# Minibinder variants against an MnmC-like methyltransferase domain

The target is an MnmC-like methyltransferase domain-containing protein from Alphaproteobacteria. Its binding site centers on a proline-containing stretch and a nearby helix bearing a tryptophan and two arginines.

Target sequence: MTTPFQSKSEDQTRQDKLTWREGDMPYSEEFGDFYYSQADGRAESRHVFLAGNGLPERFVPASLFTIGELGFGTGLNFLETWEAWDAAAAEGAELVFHTFELNLLEPAAMERALSAWPDLTERTNRLVSAWPTHPEGDVELVFCEGAKTVRLHVHHGLAREVMPDMRFKADAWYLDGFAPSRNPEMWSADLLAIVAEKTVDGGTFATYSAAGWVRRNLQAAGFEVEKRPGHSGKRDMSVGRLIG

Starting minibinder, 94 residues: SGMTDKEKREKNEELEGRQLALLFELKALFYELGEPDEEVKEQRDTAANRAEAFDDNSDDLDAAIEEGEEIIKLLKELIALVRERIEEKRRRER

Predicted structure:
């Protein structure tokens, strides 16, 4: 159970519920933000999170590739990553995806949100079918395609609280929490220092945010940080590499 | 009279710190309020969109200060609105 969700009444707890805007676009009332881009979530995922981390190209030589993610949401980034992995990785290779999520969605909500992209239906169905009906704890799933393996570890809780005790190092980070203006805790100096501790030397990050204080927190954590044009020429995004 | 570039950078850092403090306060207030009405949603989106669109303009320190001050004003107005809605909610629940 997370401490930040201590509600004084059931009405306030129910007001943290997922709602739906513009049809099937999931919206968090608690954070006042959408779970994915309103325009084209798949294209943004590929531009910011994959391309920003040099993916899928870095999958090609890898026998093991580890990704960390802040904010699982609907699983869209995971599905994009899985598709790119299957296309690029060598037989016998393994993808390990560690993601941290405070509010696990139920499978019906995930399916509804992801229905916007019919080309993802096969992998969406595999993810949703394997997802627990009433998720309350961590979710650990394994998907095999021939000799390729994809391991998904969804760590339920506040990333600041659950990540420090873990023993993994990521090759790439997707920093995809709700906007810094809506959920600043996911962008704090303390959390990003932990992200750096869980990053290999030369490991990367990418995020849709170019907010100055977010970039400074990443720099203080040890990343070299670069701004790049965001998806569709909108706001800049940030990418970087752990330098030391 | 006018500030040096160093003083402008220090001012921008101060304004950023104040913005963060207000964002943390707002998160706590929204948790207490629960579901916001349409006026609160509109003001939150206005403040948040302005803050998310703001890029550290290191080439124009004066523009950065002006924008930072405007964002702080919007956040303070939003805080006042949310506090008013919390009080209204408490009165209705009596």

The binder's first helix lies across target Pro184, Glu185, Gly212 and Trp213. Its second helix meets the target loop from Ala179 to Arg182, and the binder loop that follows faces target Arg215, Arg216 and Lys227.

Every structure and effect on binding described here comes from computation, not experiment. Each design mutates the incumbent, the best binder so far, and is compared with it.

## 1. Glu16→Arg

With Glu16→Arg in helix 1, the design underperforms the starting binder in silico. The original glutamate rests against target Gly212 and Trp213, hydrogen-bonds to the Trp213 backbone and forms a salt bridge with Arg216. The variant cannot be placed reliably on the target, plausibly because a positive charge now faces Arg216. Glu16 stays.

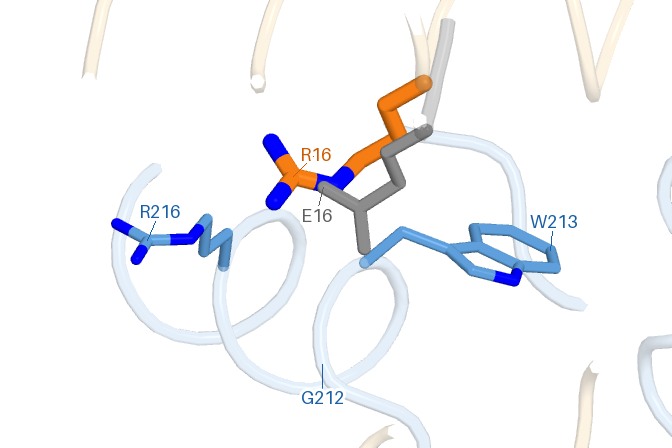
Binder Glu16→Arg, with the old side chain in gray, the new one in orange, and target Gly212, Trp213 and Arg216 in blue. Only one of the repeated predictions is pictured each time, with dashes for its possible hydrogen bonds; only those that persist from model to model count as bonds in the text.

## 2. Arg44→Val and Glu52→Ile

Pairing Arg44→Val with Glu52→Ile in helix 2 gives a predicted loss. In the incumbent, Arg44 sits near the like-charged target Arg182, while Glu52 lies along target Ala179, Pro180 and Ser181 and hydrogen-bonds to the serine's backbone and side chain. Isoleucine cannot make those bonds, but the variant's binding mode is uncertain and the two effects cannot be separated. Neither mutation is kept.

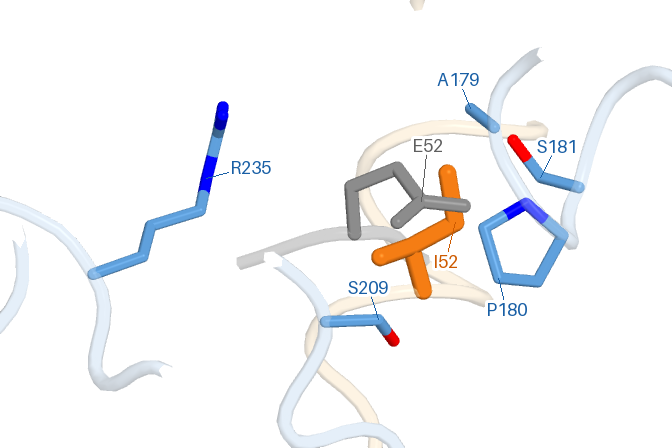
Binder Glu52→Ile, overlaid on the incumbent's pose, near target Ala179, Pro180 and Ser181.

## 3. Glu52→Thr

On its own, Glu52→Thr is predicted to destabilize the complex. No dependable bound structure emerges. Threonine can form hydrogen bonds, but it is neutral and probably too short to reach target Ser181 as glutamate does. The incumbent keeps Glu52.

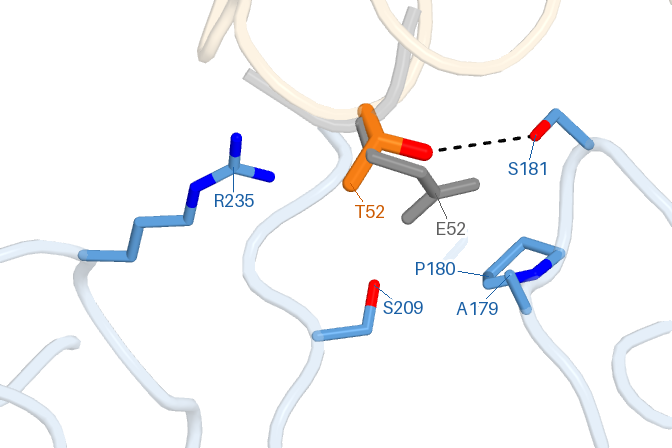
Binder Glu52→Thr beside target Ala179, Pro180 and Ser181.

## 4. Lys89→Thr

Lys89→Thr, in helix 3, is predicted to be tolerated, with essentially no change. Neither side chain makes lasting contact with the target. Elsewhere, a hydrogen bond appears between binder Asn49 and target Arg182 without evident benefit. The mutation is not carried forward.

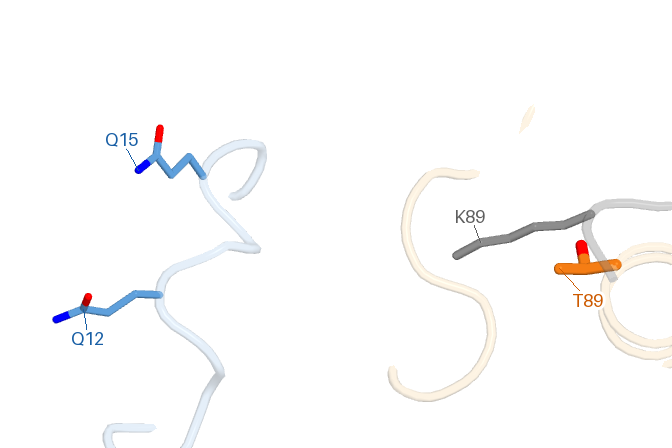
Binder Lys89→Thr, shown with target Gln12 and Gln15.

## 5. Leu20→Asn

The design carrying Leu20→Asn in helix 1 is expected to be a weaker binder. Leucine presses against target Trp213, whereas the asparagine variant has no well-defined placement. A polar amide is probably a poor partner for this aromatic surface, since burying it costs hydrogen bonds to water. The starting binder remains the incumbent.

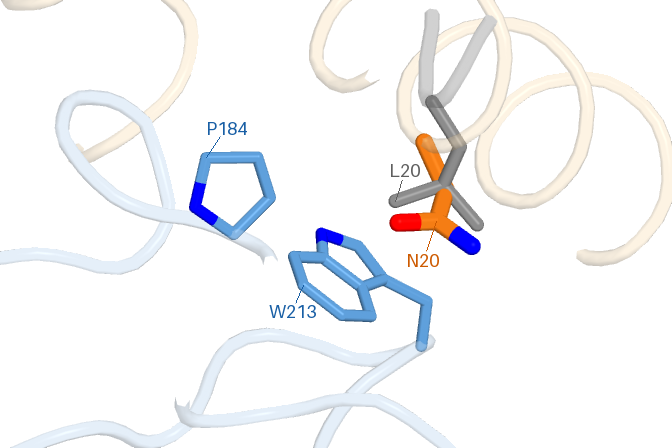
Binder Leu20→Asn with target Pro184 and Trp213.

## 6. Lys27→Gln

Lys27→Gln, further along helix 1, brings a large predicted gain. Lysine touches target Phe31, hydrogen-bonds to Asn183 and forms a salt bridge with Glu185. Glutamine gives up the Phe31 contact and the salt bridge but keeps the Asn183 bond, settles against Asn183 and Pro184, and hydrogen-bonds to the Glu185 backbone.

A shorter, neutral amide fitted to the backbone may be worth more here than a flexible charge pair. The bond from binder Asn49 to target Arg182 also appears, though it brings no evident benefit in design 4. This design becomes the incumbent.

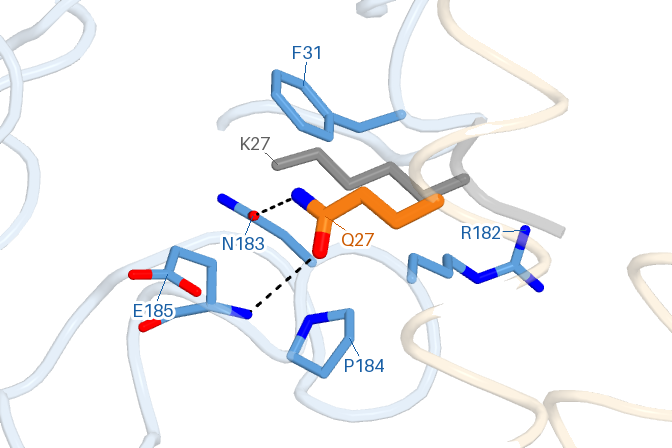
Binder Lys27→Gln among target Phe31, Asn183, Pro184 and Glu185.

## 7. Glu13→Val and Glu16→Asp

Together, Glu13→Val and Glu16→Asp in helix 1 are predicted to be advantageous. Binder Glu13 only grazes target Arg216, while valine packs against it. Binder Asp16 retains the contacts with target Gly212 and Trp213, the Trp213 backbone bond and the Arg216 salt bridge, though it loses a bond to the Gly212 backbone.

The pair may help by adding nonpolar contact with the arginine while preserving its acidic partner, but neither mutation can be credited alone. Both pass into the new incumbent.

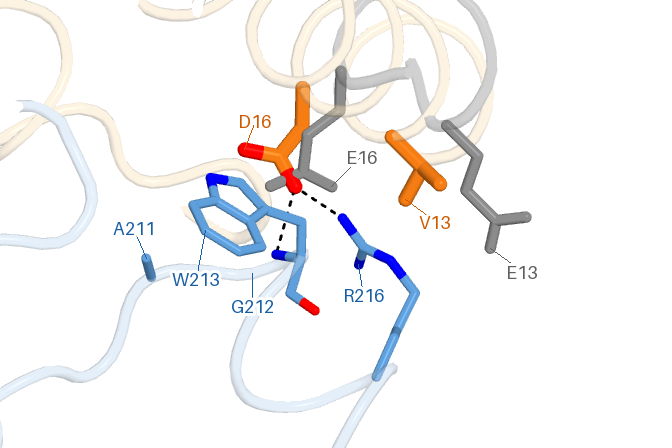
Binder Glu13→Val and Glu16→Asp with target Gly212, Trp213 and Arg216.

## 8. Glu35→Asp and Lys89→Gln

Combining Glu35→Asp, in the loop after helix 1, with Lys89→Gln leaves predicted binding about the same. Binder Glu35 lies near the like-charged target Glu29, and aspartate instead forms a salt bridge with target Lys17. Binder position 89 still has no steady partner. The new pairing looks favorable, so the contacts do not explain the flat result. Neither mutation is retained.

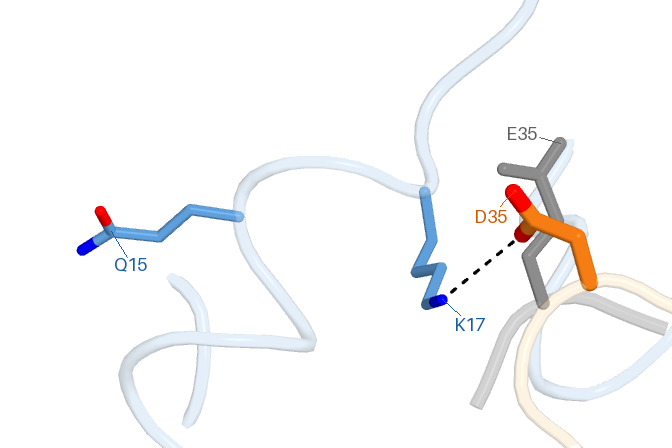
Binder Glu35→Asp with target Gln15 and Lys17.

## 9. Asp16→Asn

Asp16→Asn is predicted to be damaging. Asparagine still touches target Trp213 and bonds to its backbone, but the Gly212 contact goes and the Arg216 salt bridge becomes a hydrogen bond. Because the two side chains are so similar in size, this suggests that negative charge matters here, in line with design 1. Asp16 stays.

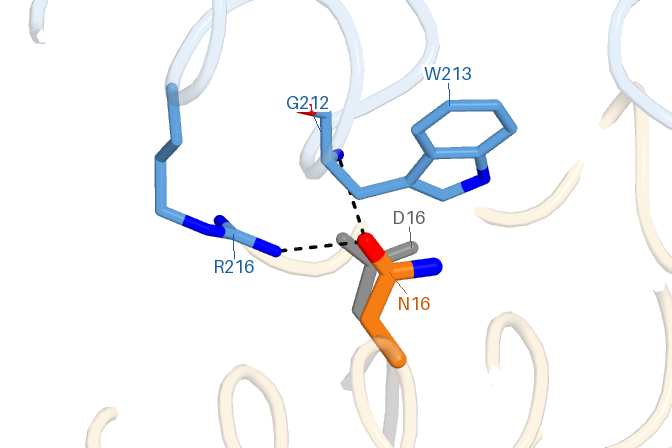
Binder Asp16→Asn next to target Gly212, Trp213 and Arg216.

## 10. Gln27→Ile and Glu52→Tyr

The design with Gln27→Ile and Glu52→Tyr underperforms the incumbent by a wide margin in silico, and its position on the target is unresolved. Isoleucine cannot reproduce glutamine's hydrogen bonds to target Asn183 and Glu185, and a bulky tyrosine is unlikely to mimic glutamate at target Ser181. Either or both could be responsible, and both are dropped.

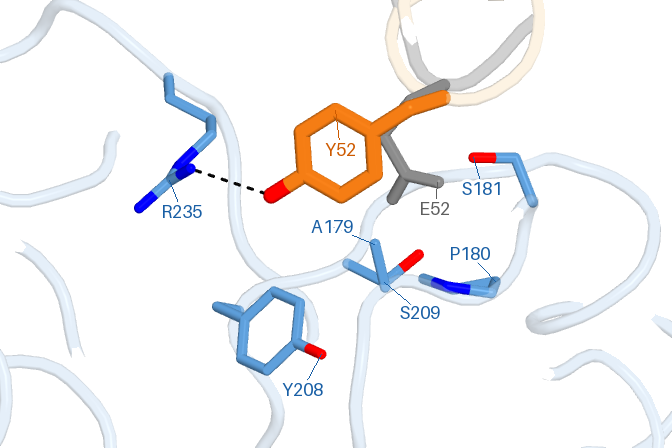
Binder Glu52→Tyr with target Pro180, Ser181, Tyr208 and their neighbors.

## 11. Asp45→Thr and Glu52→Met

A large predicted loss follows from Asp45→Thr and Glu52→Met in helix 2. In the incumbent, these acids hold adjacent target residues: Asp45 pairs with Arg182, and Glu52 bonds to Ser181. The variant yields no trustworthy model of the complex, but removing both carboxylates plausibly loosens the helix from this loop. Their separate costs are unknown, and the incumbent stands.

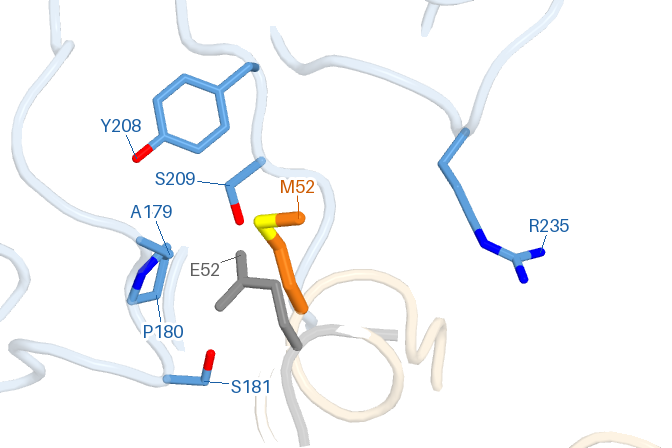
Binder Glu52→Met with target residues including Ala179, Pro180 and Ser181.

## 12. Leu20→Ala

Leu20→Ala is predicted to stabilize the complex greatly. Alanine still contacts target Trp213, and binder Phe24, one helical turn away, now reaches that tryptophan too. The smaller side chain may let the helix nestle around the ring. Taken with design 5, this suggests that the position benefits from being small provided it stays nonpolar. Ala20 joins the incumbent.

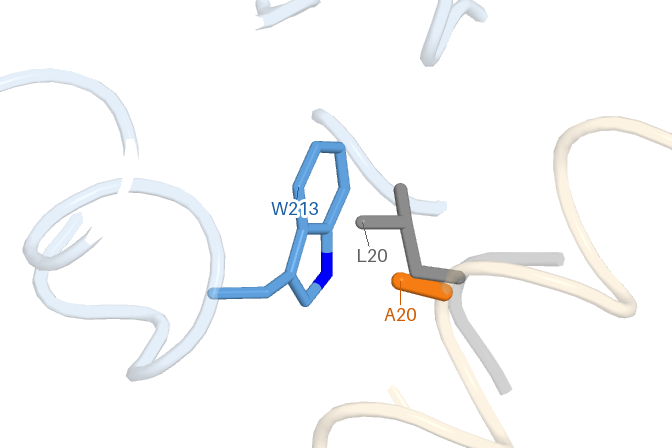
Binder Leu20→Ala beside target Trp213.

## 13. Tyr31→Phe

Tyr31→Phe, late in helix 1, makes no appreciable predicted difference. Tyrosine hydrogen-bonds to target Glu185, while phenylalanine, lacking the hydroxyl, has no persistent target contact. That bond seems to contribute little, perhaps because water can replace it. The incumbent retains Tyr31.

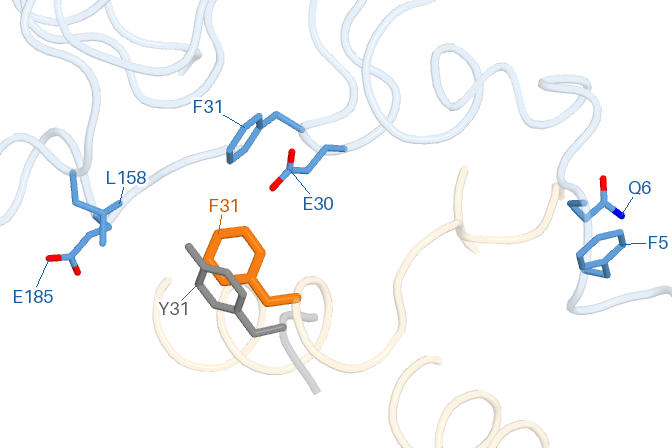
Binder Tyr31→Phe with target residues including Gln6, Phe31 and Glu185.

## 14. Asp55→Leu

With Asp55→Leu in the loop after helix 2, the design is expected to be a much weaker binder. The salt bridge to target Lys227 gives way to packing against target Arg235, and binder Asp56 also loses its bridge to target Arg216.

Binder Asp16, Leu23 and Glu52 gain contacts with target Arg216, Trp213 and Ala179, respectively, but these apparently cannot offset the lost charge pairing in such a basic region. Asp55 stays.

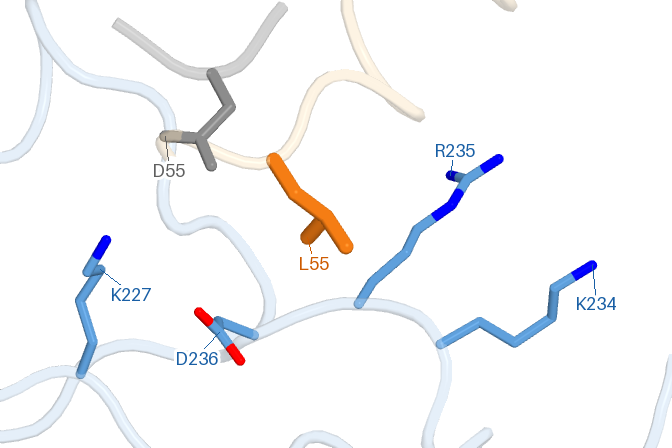
Binder Asp55→Leu with target Lys227, Lys234, Arg235 and Asp236.

## 15. Asp56→Val

Asp56→Val, in the same loop, performs about as well as the incumbent in silico. Aspartate forms salt bridges with target Arg215 and Arg216, whereas valine only brushes those residues and Gly212. These bridges seem dispensable, which suggests that the loss in design 14 owes more to position 55 itself. The mutation is not adopted.

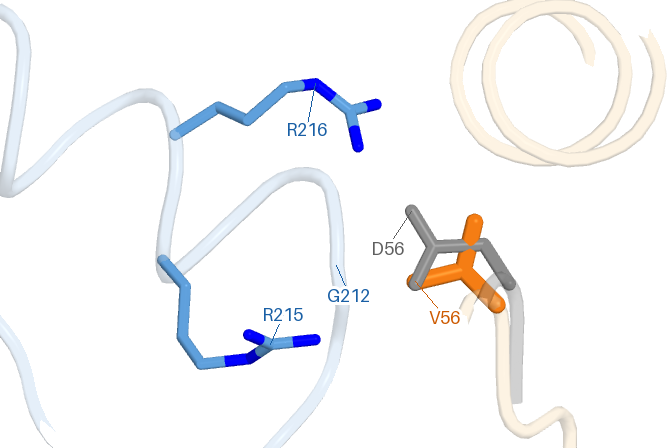
Binder Asp56→Val near target Gly212, Arg215 and Arg216.

## The final design and what the target favors

Design 12 is the best overall and far outperforms the starting binder in silico. It carries Glu13→Val, Glu16→Asp, Leu20→Ala and Lys27→Gln.

Final sequence: SGMTDKEKREKNVELDGRQAALLFELQALFYELGEPDEEVKEQRDTAANRAEAFDDNSDDLDAAIEEGEEIIKLLKELIALVRERIEEKRRRER

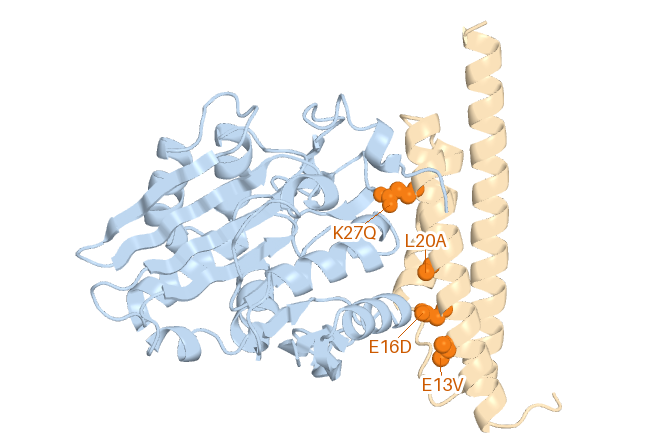
The final complex, with the target in pale blue, the binder in pale orange and side chains that differ from the start as orange spheres.

On binder helix 1, the predictions favor an acid at position 16 facing target Arg216, and a small nonpolar residue at 20 that shares target Trp213 with binder Phe24. At 27 they favor glutamine, which bonds to target Asn183 and the Glu185 backbone. Valine at 13 is supported only in combination with Asp16.

Beyond that helix, they favor glutamate at binder position 52 for target Ser181 and aspartate at 55 for target Lys227. Binder Asp45 may also matter, though it is never changed alone. Positions 31, 35, 56 and 89 accept the substitutions tried, so not every modelled polar contact is essential. The changes to avoid, by these predictions, are neutralizing or reversing the charge at 16, placing a polar amide at 20, and trading the acids at 52 or 55 for uncharged side chains.